The binder covered a mostly helical surface of Structural protein 2. Nonpolar side chains from the target's helices and an adjoining loop lined this site, with charged groups, largely acidic, around them. The binder was a miniprotein of 74 residues that met the surface with its first and third helices.

Target sequence: MKKEDFKFDFKALERMEDNGIYFGDLNERDYHSLALFFWACSPKYTLDEILGALIGGLLPVTVAELMEQLVDETKKAIALTAKK

Starting binder sequence: SNSRRRREREEKIREVAEYLAYAYKFKQRVRADPELANDPDVRKLVRYPGQLYRFLVRRYDIDPARVRRAARRQ

Modelled complex:
């Protein structure tokens, strides 16, 4: 399982919304909630693979690292909108 | 050490608060500009910072006053 296979971008946000997941309400104490979050960020892996890696402590990324990606994505999108 | 960990946490909090202030200013500009307010892609950008704001404030225990101060800009 590779770190670069996880991306928290607008596509991940769409996958979350399509599955009724709102990252603003993410419960980091609930493994199922966490697994769905990481799964939405990883189109390459199944939910079962993600859950197994989460329980085993084998995920190559943290929530904080993925949130930094979304911060960067939103900053870039805002900048492009302001420049047009 | 506790001192290093505390400094790293405070630096991260400041960085996040500055981003949240930047996003807040963008939201205010969208409110004032009907062309931006009616653009579906812009509406998504306004909505996602709101979700991100809630999570980051909770995750890092950010004082809302820090966000407001950063938004004012000197």
């Amino acid at each position: 399982m590779k770190k670069e296979d996880f991306k928290f971008d607008f596509k991940a946000l769409e996958r979350m919304e399509d599955n009724g997941i709102y990252f603003g309400d993410l419960n980091e104490r609930d493994y199922h909630s966490l697994a769905l979050f990481f799964w939405a960020c990883s189109p390459k892996y199944t939910l079962d693979e993600i859950l197994g890696a989460l329980i085993g402590g084998l995920l190559p990324v943290t929530v904080a690292e993925l949130m930094e990606q979304l911060v960067d994505e939103t900053k870039k999108a805002i900048a492009l909108t302001a420049k047009k | 050490s506790n001192s290093r960990r505390r400094r790293e946490r405070e630096e991260k909090i400041r960085e996040v608060a500055e981003y949240l202030a930047y996003a807040y200013k963008f939201k205010q500009r969208v409110r004032a500009d009907p062309e931006l307010a009616n653009d579906p892609d812009v509406r998504k950008l306004v909505r996602y910072p709101g979700q991100l704001y809630r999570f980051l404030v909770r995750r890092y225990d950010i004082d809302p006053a820090r966000v407001r101060r950063a938004a004012r800009r000197q």

All structures and changes in binding described here were computed by a model that scored predicted interfaces, and none was measured. Each variant was compared with the parent sequence, meaning the best design up to that point.

## Position 26: tyrosine

Mutating phenylalanine 26 to tyrosine made the modelled interaction weaker. In the binder's first helix, Phe26 had rested against the target's Ile78 and Thr81, whereas the variant could not be placed with confidence. Tyrosine differs only by a hydroxyl group, which may have lacked room or a hydrogen-bonding partner there.

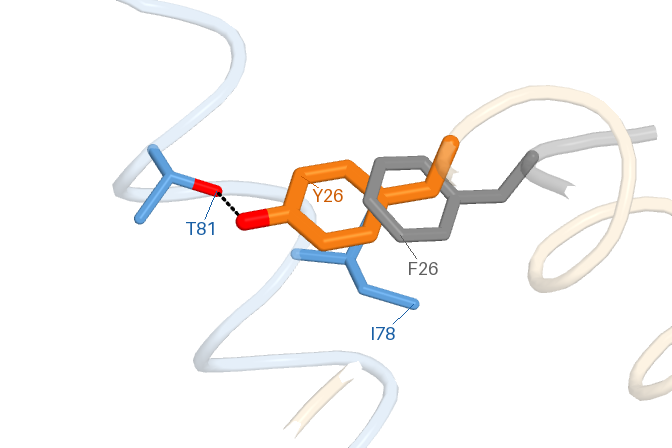
Phenylalanine 26 to tyrosine beside the target's Ile78 and Thr81, with the old side chain gray, the new one orange and target residues blue. These views use one predicted model apiece and draw its polar contacts as dashes; some don't hold up in repeat predictions, and the text doesn't count them.

## Position 12: proline

Changing lysine 12 to proline brought a large predicted loss. Lys12, also in the first helix, had formed a salt bridge with the target's Glu68, and no reliable binding mode emerged for the variant. Proline has neither a charge nor a backbone amide hydrogen, so it probably disturbed the helix as well as removing the ion pair.

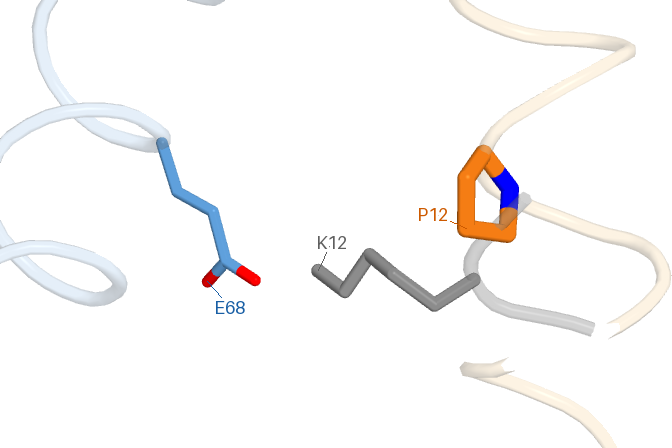
Lysine 12 to proline, with the target's Glu68.

## Position 51: histidine

The mutation of glutamine 51 to histidine was computed to be unfavorable. From the binder's third helix, Gln51 had lain against Phe23 in the target's loop. The variant's placement was uncertain, but a rigid ring plausibly followed the loop less well than a long, flexible amide.

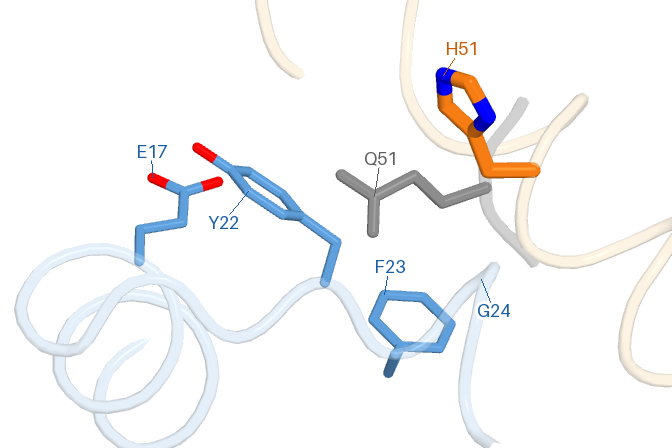
Glutamine 51 to histidine, laid onto the earlier design's pose, near the target's Glu17, Tyr22, Phe23 and Gly24.

## Position 52: phenylalanine

The variant with leucine 52 changed to phenylalanine was inferior by the score. Leu52, in the third helix, had nestled among the target's Phe23, Leu70 and Val71. The ring kept Phe23 and reached Met67 but left the other two.

A few contacts appeared elsewhere, while the binder lost the salt bridge from Lys12 to Glu68, the hydrogen bond from Tyr48 to Glu17 and the packing of Gln51 on Phe23. The larger side chain seemed to fit only by unsettling its neighbors.

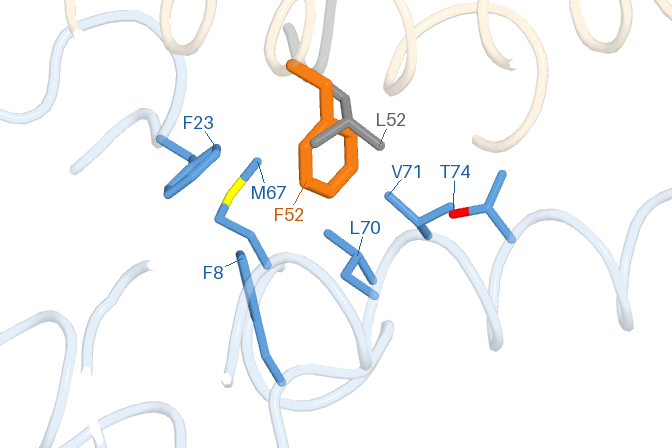
Leucine 52 to phenylalanine, among target residues including Phe23, Met67, Leu70 and Val71.

## Position 47: leucine

With arginine 47 mutated to leucine, the modelled interaction grew weaker. Arg47, in the third helix, had paired with the target's Glu17, and the model found no convincing arrangement for the variant. Leucine offers a carboxylate neither charge nor hydrogen bonds, a likely cause of the decline.

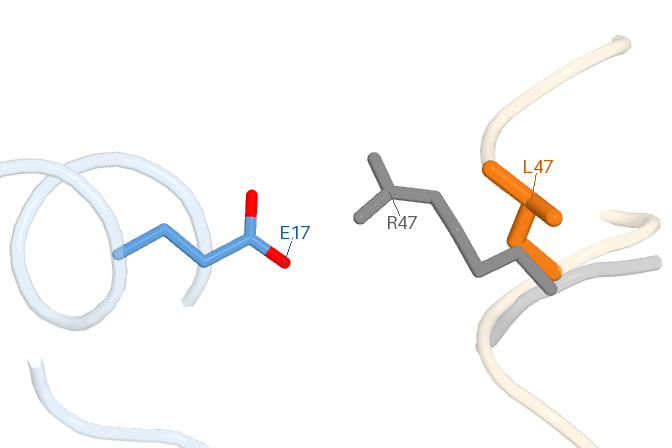
Arginine 47 to leucine, with the target's Glu17.

## Position 19: methionine

A predicted loss followed the mutation of tyrosine 19 to methionine. This first-helix tyrosine had done two jobs, packing against the target's Val71 and Lys75 and forming a hydrogen bond to Thr74. How the variant would sit remained unclear, though methionine presumably could replace neither the flat ring nor its hydroxyl.

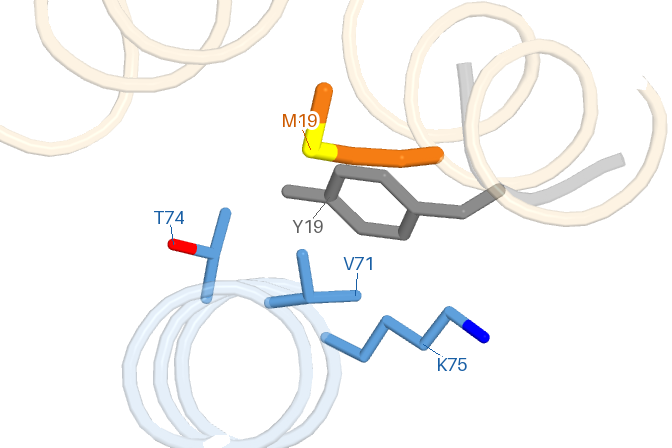
Tyrosine 19 to methionine, beside the target's Val71, Thr74 and Lys75.

## Position 47: lysine

Mutating arginine 47 to lysine made the modelled interaction stronger, and this variant became the parent sequence. Both residues formed a salt bridge with the target's Glu17, so the contacts did not explain the preference. Taken with the leucine variant, the result suggested that positive charge mattered here and that a guanidinium group was not required.

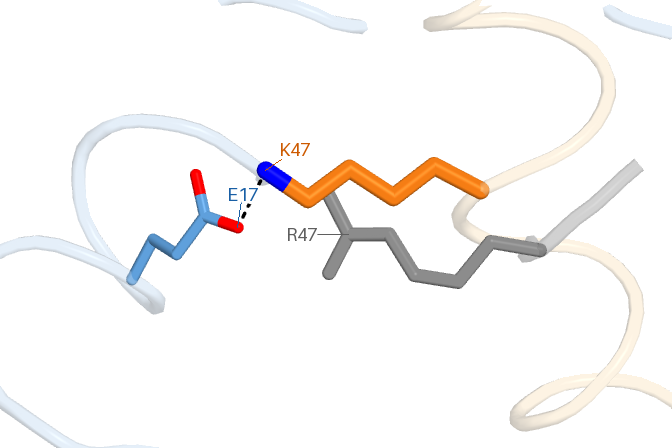
Arginine 47 to lysine, with the target's Glu17.

## Position 55: isoleucine

Replacing phenylalanine 55 with isoleucine was computed to be unfavorable. From the third helix, the ring had spanned the target's Gly24, Leu26, Glu28, Val63 and Met67. Isoleucine reached only Phe23, Gly24 and Met67.

New hydrogen bonds formed elsewhere, but the binder's Gln51 lost its bonds to the backbone of Phe23 and Gly24, and Lys12 parted from Glu68. A short, branched side chain apparently could not cover so broad a patch.

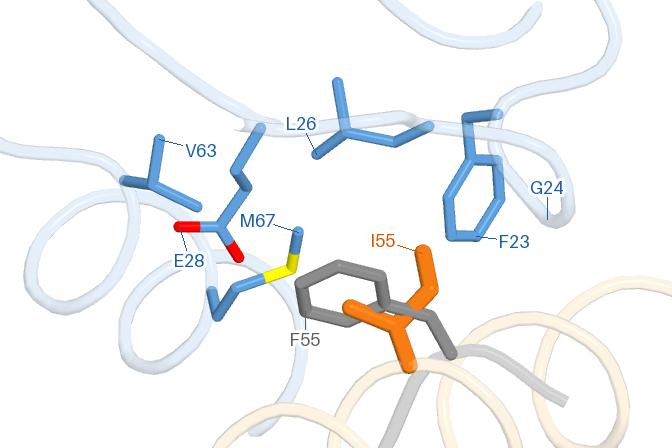
Phenylalanine 55 to isoleucine, with the target's Phe23, Gly24, Leu26, Glu28, Val63 and Met67.

## Position 42: isoleucine

Valine 42 to isoleucine gave a variant that was inferior by the score. Val42, in the third helix, had only grazed the target's Thr81. Isoleucine packed against that residue, but the binder's Phe26 ceased to do so. The added carbon may simply have crowded out a more useful contact.

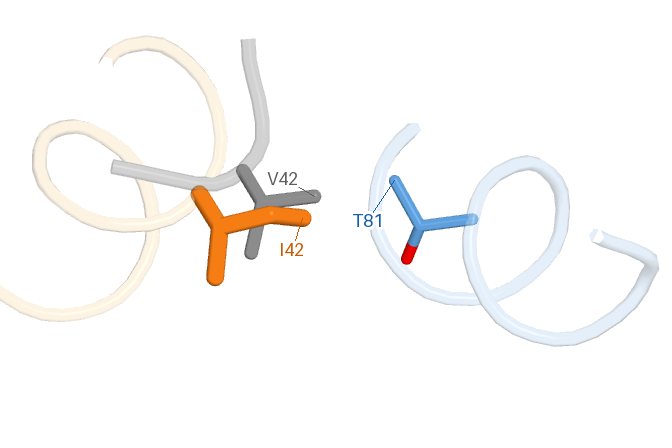
Valine 42 to isoleucine, with the target's Thr81.

## Position 51: aspartate

The modelled interaction became much weaker when glutamine 51 was mutated to aspartate. In the parent sequence, Gln51 lay along the target's Tyr22, Phe23 and Gly24 and formed hydrogen bonds to the backbone of the latter two. The variant had no trustworthy pose.

Aspartate is shorter, cannot ordinarily donate a hydrogen bond, and would have brought negative charge toward an acidic loop. Like the histidine result, this pointed to a need for glutamine's reach and neutral amide.

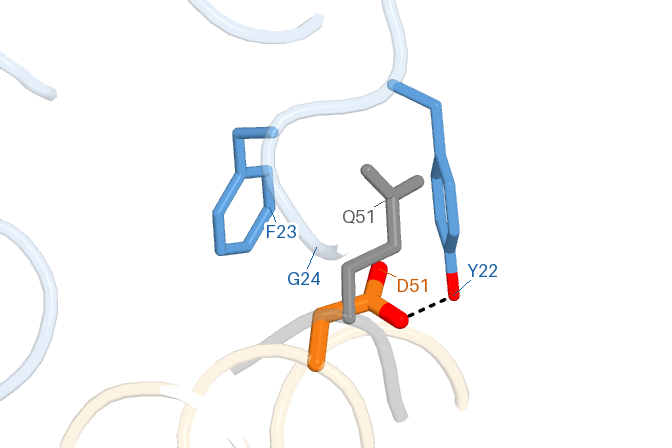
Glutamine 51 to aspartate, beside the target's Tyr22, Phe23 and Gly24.

## Position 26: tyrosine with Lys47 present

Phenylalanine 26 to tyrosine, now made in the parent sequence carrying Lys47, produced a large predicted loss. Phe26 had still been seated on the target's Ile78 and Thr81, and the tyrosine variant again could not be positioned reliably. The hydroxyl thus seemed unwelcome in both backgrounds.

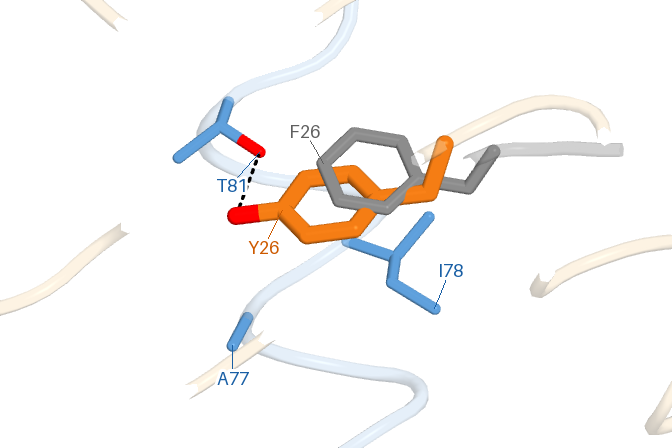
Phenylalanine 26 to tyrosine, with the target's Ala77, Ile78 and Thr81.

## Position 26: methionine

Mutating phenylalanine 26 to methionine was computed to be unfavorable. Methionine lost the target's Ile78 and only brushed Thr81, and the binder shifted. Its Tyr19 picked up Ile78 and its Tyr22 formed hydrogen bonds to Thr81, but the salt bridges to Glu68 and Glu14 broke, and Leu45 left the target's Phe10. Together with the tyrosine variants, this implied that the site suited a ring without a polar substituent.

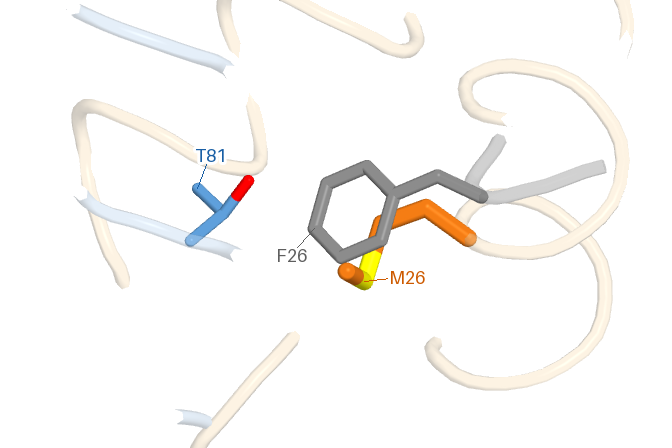
Phenylalanine 26 to methionine, with the old binder laid onto the new pose, beside the target's Thr81.

## Position 23: glycine

The change of alanine 23 to glycine was far inferior by the score. Ala23, in the binder's first helix, had made only glancing contact with the target's Ile78, and the variant yielded no dependable complex. So small a contact hardly accounted for the result. More likely, flexible glycine destabilized the helix that presented Tyr19, Tyr22 and Phe26.

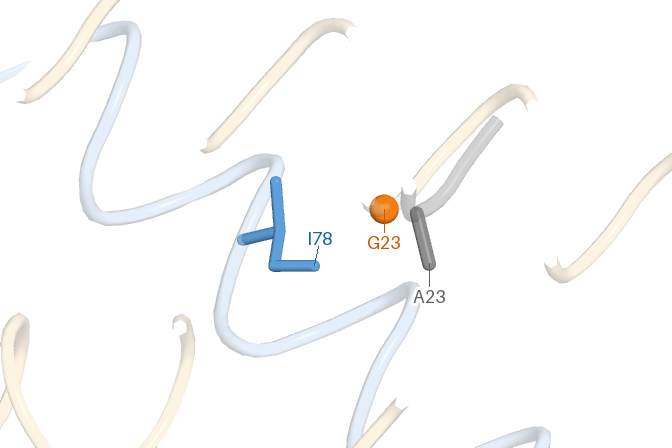
Alanine 23 to glycine, with the target's Ile78.

## Position 17: valine

Mutating alanine 17 to valine brought a predicted gain and was carried forward. Neither side chain at this first-helix position was in steady contact with the target. Elsewhere, the binder's Pro49 now met Thr74, Phe55 met Phe23 and Leu56 met Met67, while Gln51 stopped packing on Gly24. Valine may have adjusted how the binder's helices sat together, though that link was only an inference.

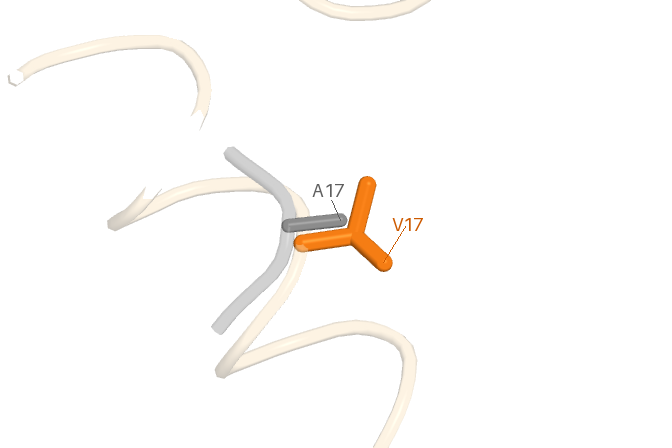
Alanine 17 to valine, with no target residue close enough to be drawn.

## Position 61: glycine

Aspartate 61 to glycine was superior by the score, and the mutation joined the parent sequence. The position lay in a binder loop and had no lasting contact with the target before or after. The only new contact, between the binder's Lys44 and the target's Phe10, explained little. Glycine may have eased a turn, or removing a negative charge may have suited the acidic site.

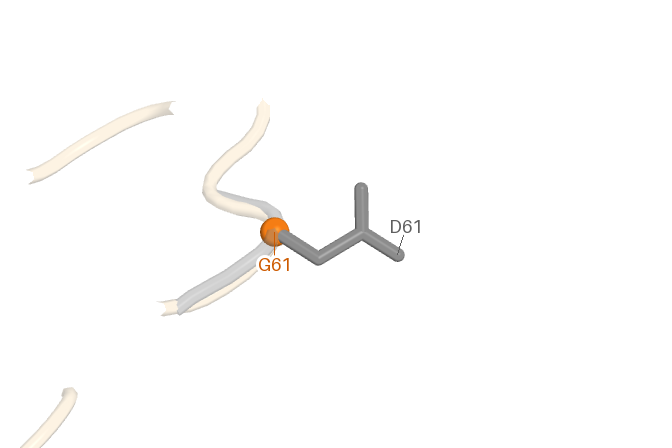
Aspartate 61 to glycine, with no target residue near enough to be shown.

## Position 49: leucine

With proline 49 mutated to leucine, the modelled interaction became stronger, and the mutation was kept. Pro49, in the third helix, had touched the target's Thr74, and leucine extended that contact to Ile78. The binder's Leu45 also gained Thr74, although Lys44 and Leu45 left the target's Phe10, and Leu52 left Phe23. Fuller coverage of the target helix, perhaps helped by a more regular binder helix without proline, probably outweighed those losses.

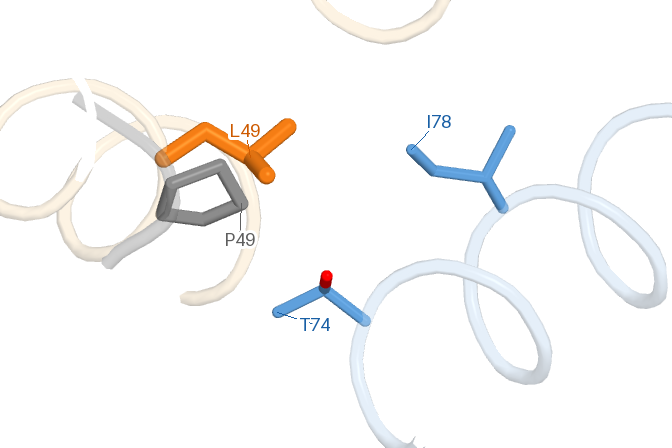
Proline 49 to leucine, with the target's Thr74 and Ile78.

## The resulting design and its site

The best design combined arginine 47 to lysine, alanine 17 to valine, aspartate 61 to glycine and proline 49 to leucine. Its interface was predicted with confidence, and it was far superior to the starting binder by the score.

Final binder sequence: SNSRRRREREEKIREVVEYLAYAYKFKQRVRADPELANDPDVRKLVKYLGQLYRFLVRRYGIDPARVRRAARRQ

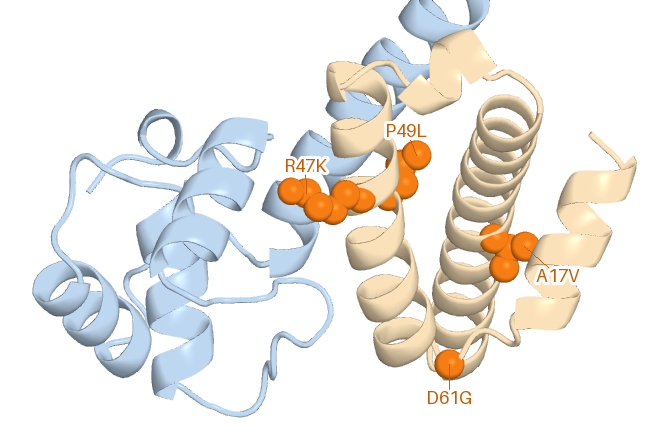
The whole final complex, with the target pale blue, the binder pale orange and the side chains that differ from the start as orange spheres.

The predictions favored a closely fitted nonpolar center. Along the target helix from Val71 to Thr81, the binder was best served by a ring with a hydroxyl at position 19, a plain aromatic ring at 26 and leucine at 49. Around the target's Met67, leucine was preferred at binder position 52 and a broad ring at 55. The binder's Tyr22, Leu45, Tyr48 and Leu56 added to this packing but were never varied.

At the rim, the predictions favored glutamine at position 51, bonded to the target's loop backbone, and a positive charge at 47 facing Glu17, with lysine ahead of arginine. The binder's Lys12, Lys44, Arg54, Arg58 and Arg59 also paired with target acids, although only Lys12 was tested. Away from the interface, valine at 17 and glycine at 61 were preferred for reasons that remained uncertain.

The predictions argued against placing proline at 12 or glycine at 23 in the first helix, adding bulk at 42 or 52, giving up the rings at 19, 26 or 55, adding a hydroxyl at 26, and putting histidine or aspartate at 51. New contacts did not in themselves bring a predicted gain, since several variants acquired them while displacing interactions that seemed to matter more.